Reshaping a nanobody against a ferredoxin

The target is a ferredoxin from the Patescibacteria group: MAKSKVITGETVELKIEIDQETCIGCGTCSVIAPDSFELDKNFKSCLKSPIKDNKKTILEAAQSCAVDAIKVIDNRSGKQLWPES

The starting binder is a nanobody, numbered sequentially like the target: QVQLVESGGGLVQAGDSLTLSCAASGRTSDLKTAGWFRQHPGKEREFVASILINYGLKYYADSVKGRFTISRDDVKNMVYLQMNSLKPEDTAVYYCAASLIYIAGGRPHKFNYWGQGTQVTVSS

Computed backbone of the complex, before any changes:
Amino acid sequence: MAKSKVITGETVELKIEIDQETCIGCGTCSVIAPDSFELDKNFKSCLKSPIKDNKKTILEAAQSCAVDAIKVIDNRSGKQLWPES
Amino acid sequence: QVQLVESGGGLVQAGDSLTLSCAASGRTSDLKTAGWFRQHPGKEREFVASILINYGLKYYADSVKGRFTISRDDVKNMVYLQMNSLKPEDTAVYYCAASLIYIAGGRPHKFNYWGQGTQVTVSS
């Protein structure tokens, strides 16, 4: 089977990256932002298409990750919003 | 801002049960996660349990799974830790903590508010 990958997706405002190697499959992101995140067949976080939750909700879901597997970047500025640098 | 006050600690024997309580007061409407940490003598604080406020998702350290239960009374702004089948290794100061963000599990630096701690001592 393939090793885990970085999953990417975008909204108008955000670029979202999920490091599936790091993800432990807790499912918290998909509870907080159910219109944007789901668990795939390997119980790893992935993105729905299209991503429909608003910016605040997506950030909350990313912030909730115990292992910081979800990165959120502002598309306009290129600034990483989460994890904090 | 937010004050957290623990109660319910004490001296018990191995195998006993004990319930810890944490009362939150002040501007509690922004709290997103509540949890319990403990500190053994000479060690850093370690995560015990946490709960996401409103969502109700609960997380436990492996060392307490099946023995400890976190719960919350939203009306009273109270968080509880039910500790069953206590072992001498559970002896520690227990801290209530709260965060302004939703956090699965618990890394101490993500928690904004801390209580003063309550001692739990489990004798053999």
């Amino acid at each position: 089977m393939a090793k885990s990958k970085v999953i990417t997706g975008e909204t108008v405002e955000l670029k979202i990256e999920i490091d599936q190697e790091t993800c432990i499959g807790c499912g918290t992101c998909s509870v907080i932002a159910p219109d944007s995140f789901e668990l795939d067949k390997n119980f790893k976080s992935c993105l729905k298409s299209p991503i429909k939750d608003n910016k605040k909700t997506i950030l909350e879901a990313a912030q909730s990750c115990a292992v910081d597997a979800i990165k959120v970047i502002d598309n306009r500025s290129g600034k990483q919003l989460w994890p904090e640098s | 801002q937010v004050q957290l006050v623990e109660s319910g600690g004490g001296l018990v024997q191995a195998g006993d049960s004990l319930t810890l309580s944490c009362a939150a007061s002040g501007r509690t409407s922004d709290l997103k996660t509540a949890g319990w940490f403990r500190q053994h003598p000479g060690k850093e604080r370690e995560f015990v349990a946490s709960i996401l406020i409103n969502y109700g998702l609960k997380y436990y350290a492996d060392s307490v799974k099946g023995r400890f239960t976190i719960s919350r009374d939203d009306v009273k702004n109270m968080v509880y830790l039910q500790m069953n089948s206590l072992k001498p290794e559970d002896t520690a100061v227990y801290y209530c903590a709260a965060s302004l963000i939703y956090i699965a599990g618990g890394r101490p630096h993500k928690f904004n508010y801390w209580g003063q701690g309550t001692q739990v001592t489990v004798s053999s």

Every structure and every effect on binding described here comes from computation, not experiment.

The first candidate carries p.Tyr59Phe in the binder's CDR2, where the tyrosine hydrogen-bonds to the target's Thr28. Once it is introduced, the predicted interaction weakens. Phenylalanine only grazes Thr28, and the missing hydroxyl is the likely reason.

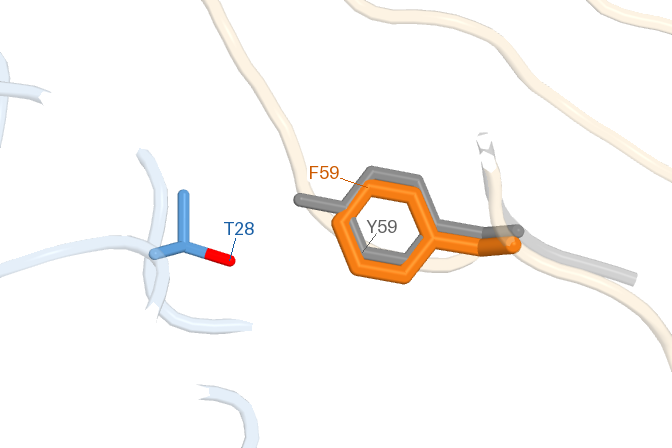
p.Tyr59Phe beside the target's Thr28, with the old side chain gray, the new one orange and target residues blue. Each close-up shows one of several predicted models, with close polar atoms joined by dashes; only those that persist from model to model count as bonds in the text.

Next is p.Tyr102His in CDR3. This tyrosine rests against the target's Ile32 and Glu60 and forms a backbone-to-backbone hydrogen bond with Ser64. The thing to know about this substitution is that it weakens the modelled interaction. Histidine still reaches Ile32 and Glu60, but the backbone bond is gone, and the smaller, more polar ring may fit less well.

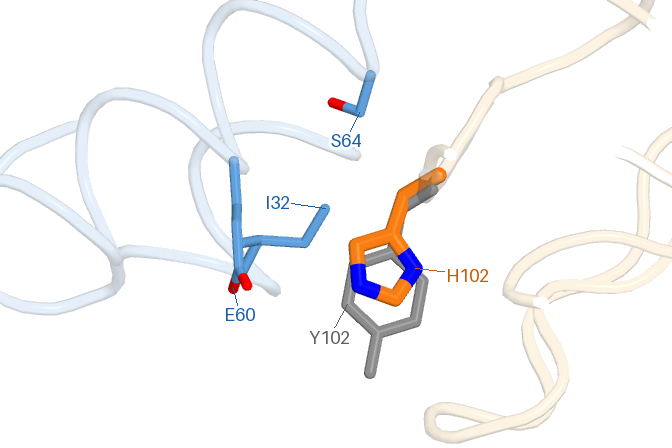
p.Tyr102His with the target's Ile32, Glu60 and Ser64.

Another candidate combines p.Leu52Val, p.Tyr55Val and p.Arg107Trp. Leu52 brushes the target's Thr28 and Ile32, Tyr55 lies against Val31 and Ile32, and Arg107 bonds to the Cys65 backbone and forms a salt bridge with Asp68. With these substitutions, the binder is predicted to grip far worse. No reliable pose emerges, so the blame cannot be divided.

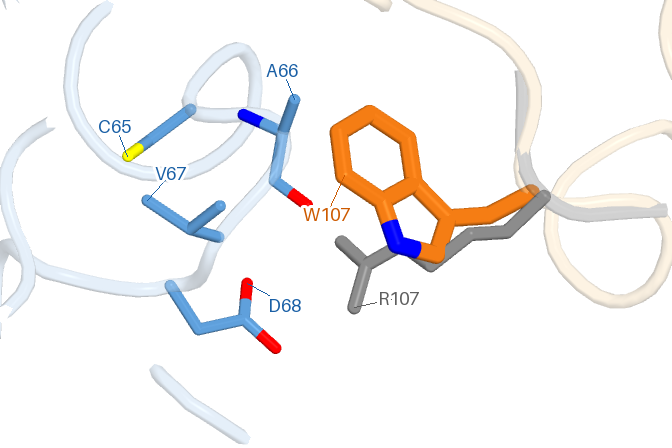
p.Arg107Trp overlaid on the earlier design's pose, near target residues Cys65 to Asp68.

With p.Tyr102Arg, a positive charge replaces the ring beside the target's Ile32, Glu60 and Ser64. The computed verdict is reduced binding. Arginine keeps the Ile32 contact and forms a salt bridge with Glu60, but loses the Ser64 bond. The charge pair apparently cannot replace the tyrosine's fit.

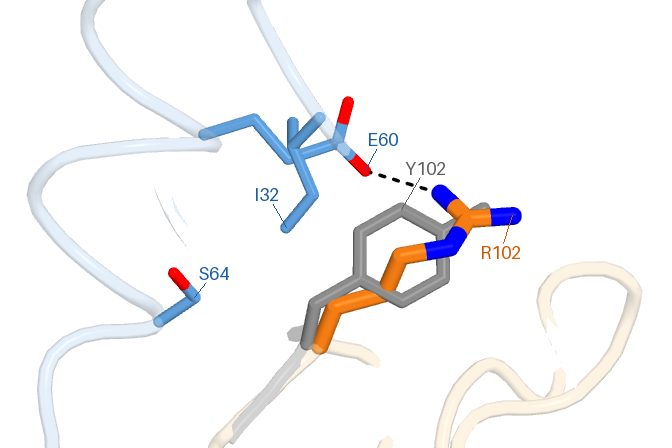
p.Tyr102Arg with the target's Ile32, Glu60 and Ser64.

Farther along CDR3, p.Lys110Arg replaces a lysine that just skims the target's Trp82. This strengthens predicted binding, and the candidate becomes the best design so far. Arginine forms a salt bridge with the target's Asp68 and packs against Trp82. Its longer reach and flat, charged tip probably let it serve both an acid and an aromatic ring.

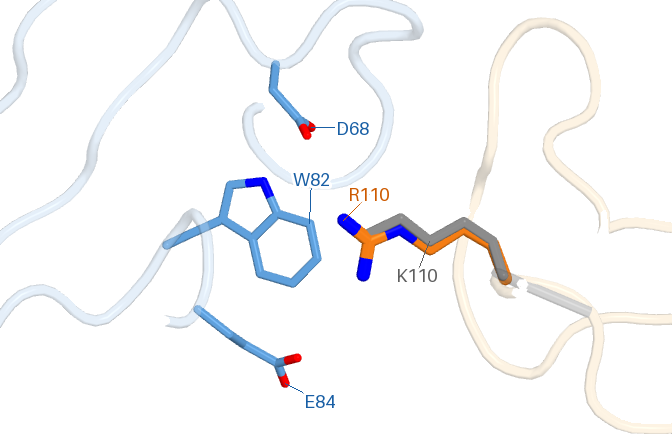
p.Lys110Arg with the target's Asp68, Trp82 and Glu84.

Building on that design, p.Ala104Asn enlarges a CDR3 residue that sits against the target's Thr28 and bonds backbone to backbone with Ser64. Following this substitution, the target is expected to be bound far worse than by the best design so far. Asparagine keeps the backbone bond and adds a hydrogen bond to Thr28, but the binder's Leu57 loses its Thr28 contact. Crowding is a plausible cause.

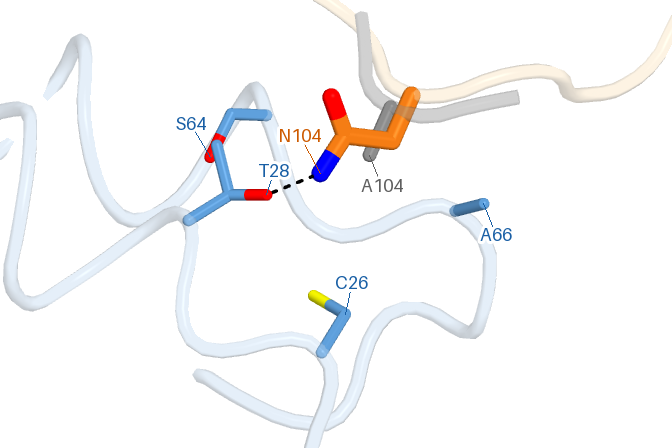
p.Ala104Asn with the target's Cys26, Thr28, Ser64 and Ala66.

In CDR2, p.Tyr55Phe removes the hydroxyl from the ring covering the target's Val31 and Ile32. Once it is introduced, the predicted interaction stays about the same, and the substitution is set aside. Phenylalanine covers the same hydrophobic pair, suggesting that the ring does the work.

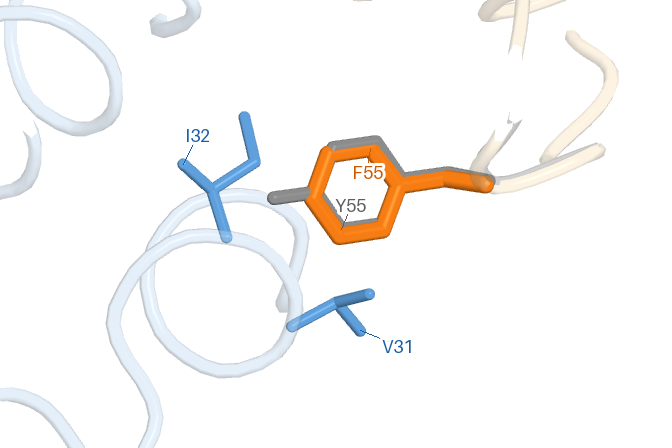
p.Tyr55Phe against the target's Val31 and Ile32.

Then p.Arg110Ser shortens the side chain that engages the target's Asp68 and Trp82. The thing to know here is that the modelled interaction weakens. Serine makes no lasting target contact, presumably lacking both the reach and the charge.

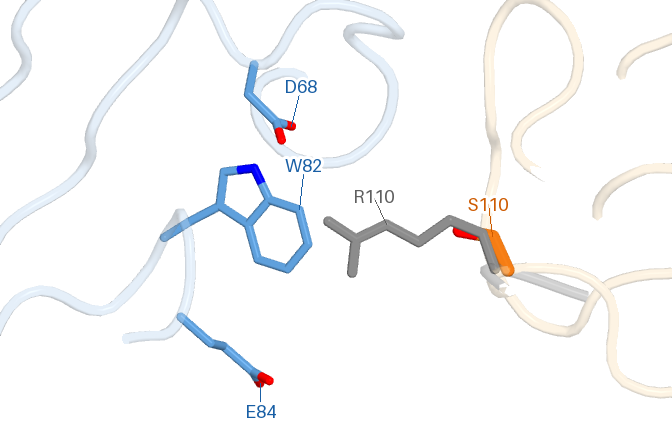
p.Arg110Ser with the target's Asp68, Trp82 and Glu84.

The next candidate joins p.Tyr55Phe with p.Ile103Leu and p.Pro108Ala in CDR3. Tyr55 covers the target's Val31 and Ile32, Ile103 grazes Gln63 and Ser64, and Pro108 has no persistent contact. With all three, the binder is predicted to grip better, and they join Arg110 in the best design so far. The contacts at these positions are essentially unchanged and do not explain the gain.

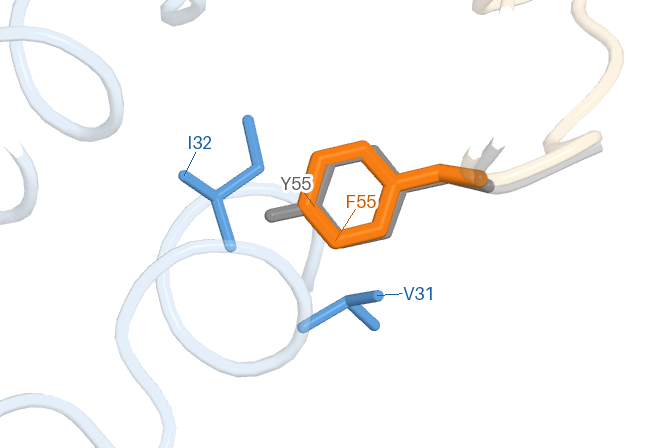
p.Tyr55Phe with the target's Val31 and Ile32.

From there, p.Phe55Val swaps the ring over the target's Val31 and Ile32 for a small branched side chain. The computed verdict is reduced binding. Valine only brushes Val31, and seems too short to cover this helical patch. A new salt bridge between the binder's Lys32 and the target's Glu60 does not make up the difference.

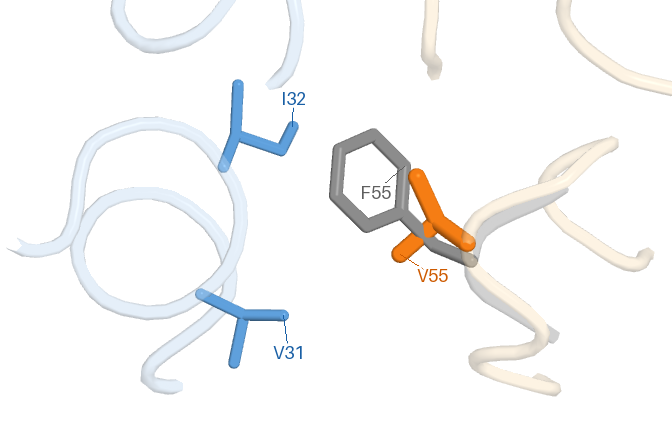
p.Phe55Val beside the target's Val31 and Ile32.

Now p.Lys32Tyr in CDR1 arrives with p.Ile101Ser and p.Tyr102Arg in CDR3. Lys32 lightly touches the target's Glu60, Ile101 leans on Gln63, and Tyr102 on Ile32 and Glu60. Together they greatly weaken predicted binding, leaving no dependable pose. Arg102 was already unfavorable alone, but its share here is unknown.

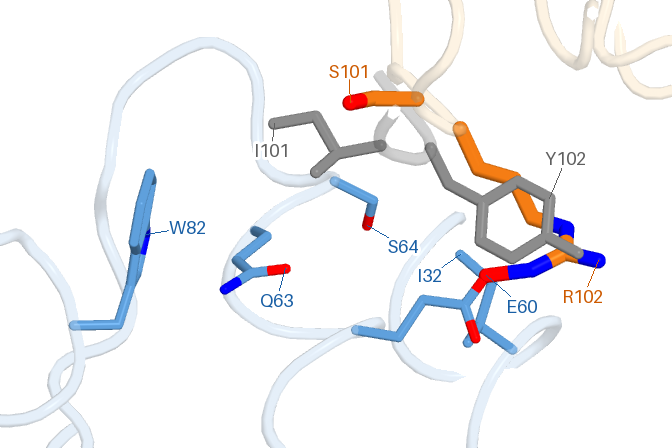
p.Tyr102Arg and p.Ile101Ser with the target's Ile32, Glu60, Gln63, Ser64 and Trp82.

The substitution p.Arg107Lys alters a residue that now lies against the target's Ala66, hydrogen-bonds to its backbone and pairs with Asp68. Following it, the target is expected to be bound about as well as by the best design so far, which keeps its arginine. Lysine retains the salt bridge while giving up Ala66, so positive charge seems to be the main requirement.

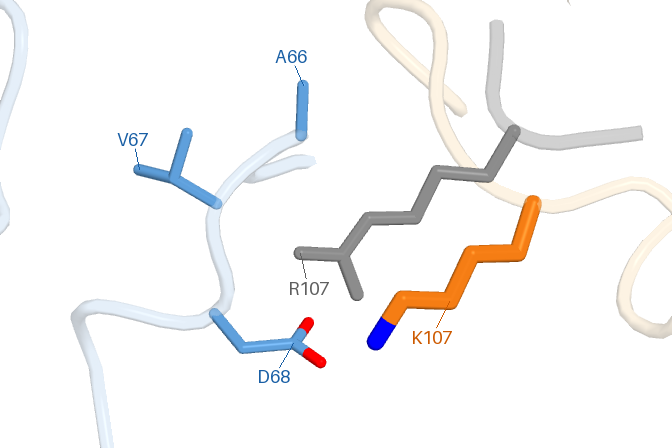
p.Arg107Lys with the target's Ala66, Val67 and Asp68.

Three neighbors turn polar in p.Ile101Gln, p.Tyr102Gln and p.Leu103Thr. The first rests on the target's Gln63, the second on Ile32 and Glu60, and the third skims Gln63 and Ser64. Once they are introduced, the predicted interaction weakens sharply. Gln102 keeps its position's contacts and bonds to the Ser64 backbone, while Gln101 and Thr103 make only glancing contact. This stretch may need hydrophobic bulk, though no substitution is isolated.

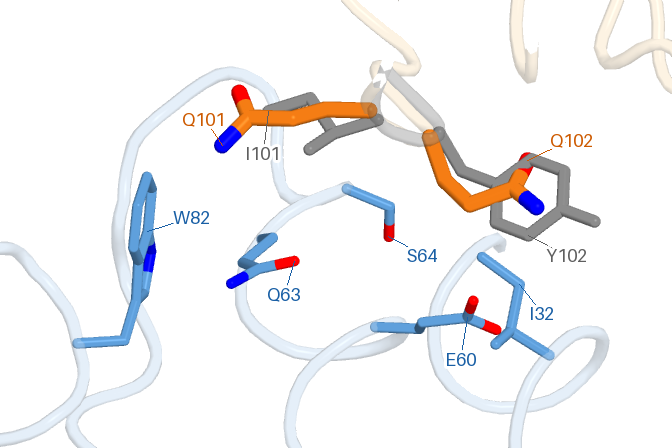
p.Tyr102Gln and p.Ile101Gln with the target's Ile32, Glu60, Gln63, Ser64 and Trp82.

With p.Ala104Tyr, a large ring replaces the methyl group against the target's Thr28, beside the backbone bond to Ser64. The thing to know is that it greatly weakens the modelled interaction. Tyrosine keeps both contacts and reaches the target's Cys26, but the binder's Ile101 comes off Gln63. As with asparagine, extra size appears to disturb packing elsewhere.

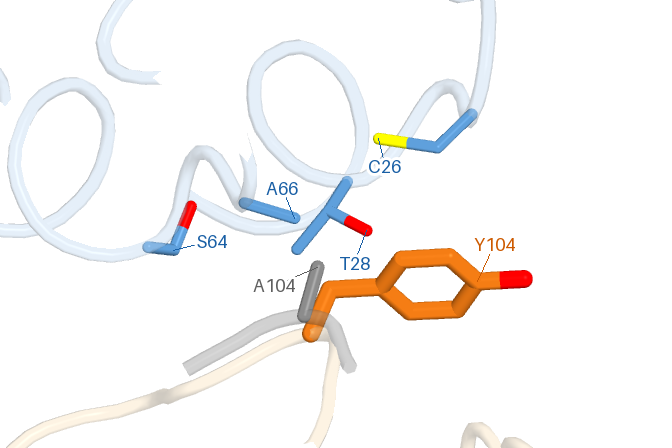
p.Ala104Tyr with the target's Cys26, Thr28, Ser64 and Ala66.

Next, p.Leu103Gly removes a side chain that only grazes the target's Gln63 and Ser64. With it, the binder is predicted to grip far worse. Glycine gains a backbone bond to Gln63, but the binder's Leu57, Tyr59 and Ala104 all lose their hold on the target's Thr28. A more flexible CDR3 may let the whole interface shift.

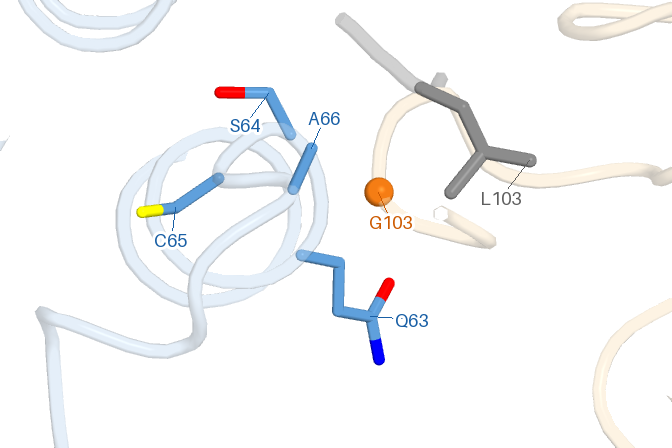
p.Leu103Gly beside target residues Gln63 to Ala66.

At the same position, p.Leu103Phe puts a ring in place of the leucine skimming the target's Gln63 and Ser64. The computed verdict is improved binding, and this becomes the best design so far. Phenylalanine packs against the target's Ala66, probably supplying a hydrophobic contact that leucine could not make.

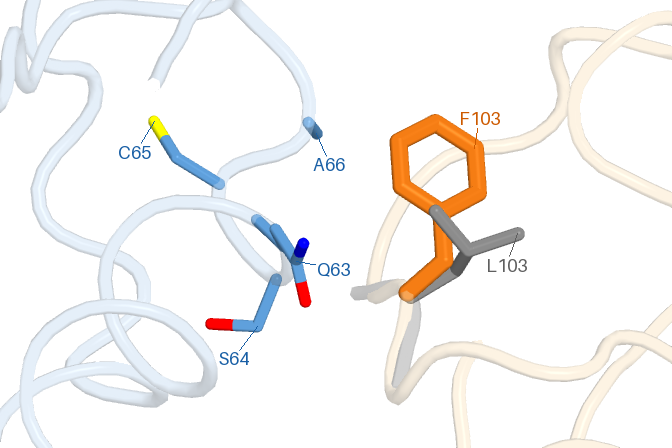
p.Leu103Phe beside target residues Gln63 to Ala66.

Another candidate combines p.Tyr59Ile, p.Ile101Leu and p.Phe103Leu, changing the residues that meet the target's Thr28, Gln63 and Ala66, respectively. The trio greatly weakens predicted binding. Ile59 touches Thr28 without a hydrogen bond, Leu101 only brushes Gln63 and Trp82, and Leu103 loses Ala66. Undoing the previous gain likely accounts for part of the drop.

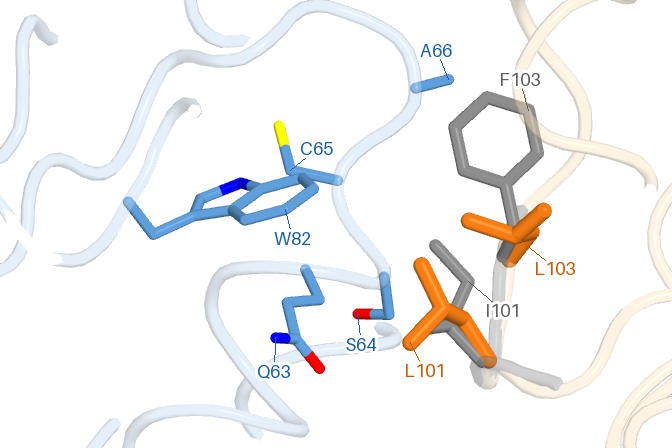
p.Phe103Leu and p.Ile101Leu with target residues Gln63 to Ala66 and Trp82.

Then come p.Leu57Ile, p.Tyr59Met and p.Arg110His. Leu57 sits against the target's Thr28 and Val31, Tyr59 bonds to Thr28, and Arg110 engages Asp68 and Trp82. Following these substitutions, the target is expected to be bound far worse than by the best design so far. Ile57 keeps its contacts and His110 still meets Trp82, but the Thr28 hydrogen bond and this position's salt bridge both vanish. Both losses plausibly contribute.

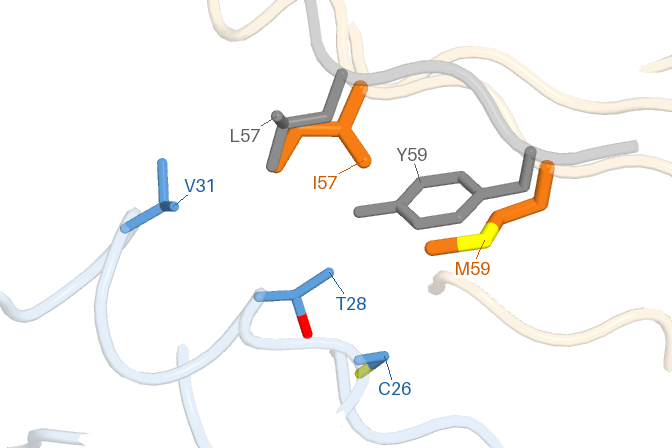
p.Leu57Ile and p.Tyr59Met with the target's Cys26, Thr28 and Val31.

The set p.Leu57Phe, p.Phe103Trp and p.Arg110Leu enlarges the residues on the target's Thr28 and Val31 and on Ala66, and removes a charge facing Asp68. Once it is introduced, the predicted interaction weakens sharply. No trustworthy pose is found, so crowding and lost charge remain only possible explanations.

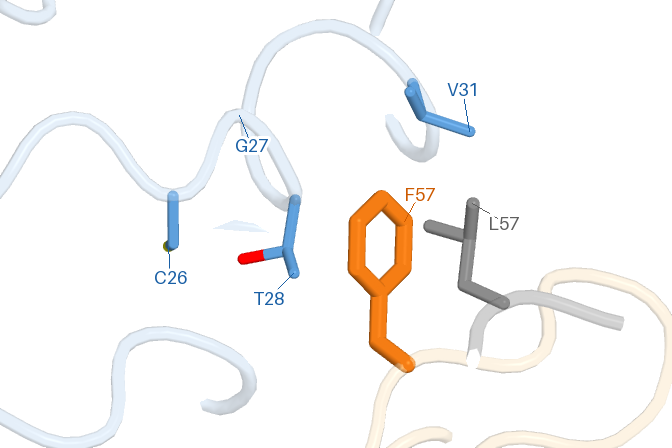
p.Leu57Phe near the target's Cys26, Gly27, Thr28 and Val31.

The best design overall carries p.Tyr55Phe, p.Ile103Phe, p.Pro108Ala and p.Lys110Arg. It has a confidently modelled interface and is predicted to bind far better than the starting nanobody.

Its sequence is: QVQLVESGGGLVQAGDSLTLSCAASGRTSDLKTAGWFRQHPGKEREFVASILINFGLKYYADSVKGRFTISRDDVKNMVYLQMNSLKPEDTAVYYCAASLIYFAGGRAHRFNYWGQGTQVTVSS

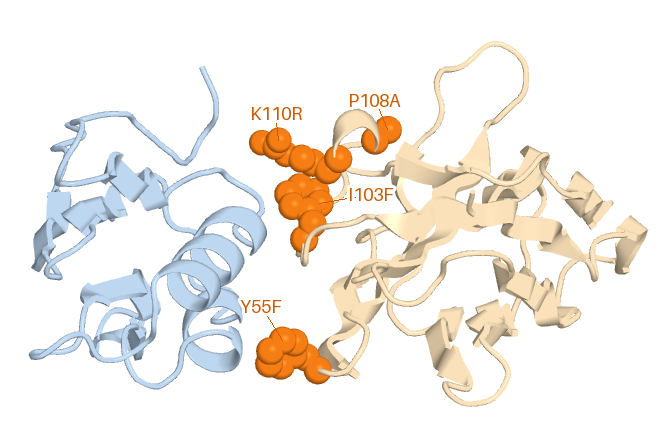
The final complex, with the target pale blue, the binder pale orange and side chains that differ from the start as orange spheres.

Against this target's helices, the predictions favor an aromatic ring at binder position 55 to cover Val31 and Ile32, tyrosine at 59 to hydrogen-bond with Thr28, and tyrosine at 102 over Ile32 and Glu60. Position 104 does best as a small alanine, its backbone paired with the target's Ser64. The binder's Leu57 and Ile101 complete this packing, though neither was varied alone.

Against the target's loops, the predictions favor phenylalanine at binder position 103 to reach Ala66, and positive charges facing Asp68: arginine or lysine at 107, and arginine at 110, where it also meets Trp82. They disfavor enlarging binder position 104, placing glycine at 103, shrinking 55 or 110, and removing the hydroxyl at 59. A new hydrogen bond or salt bridge is best avoided when it comes at the cost of existing packing, especially around the target's Thr28.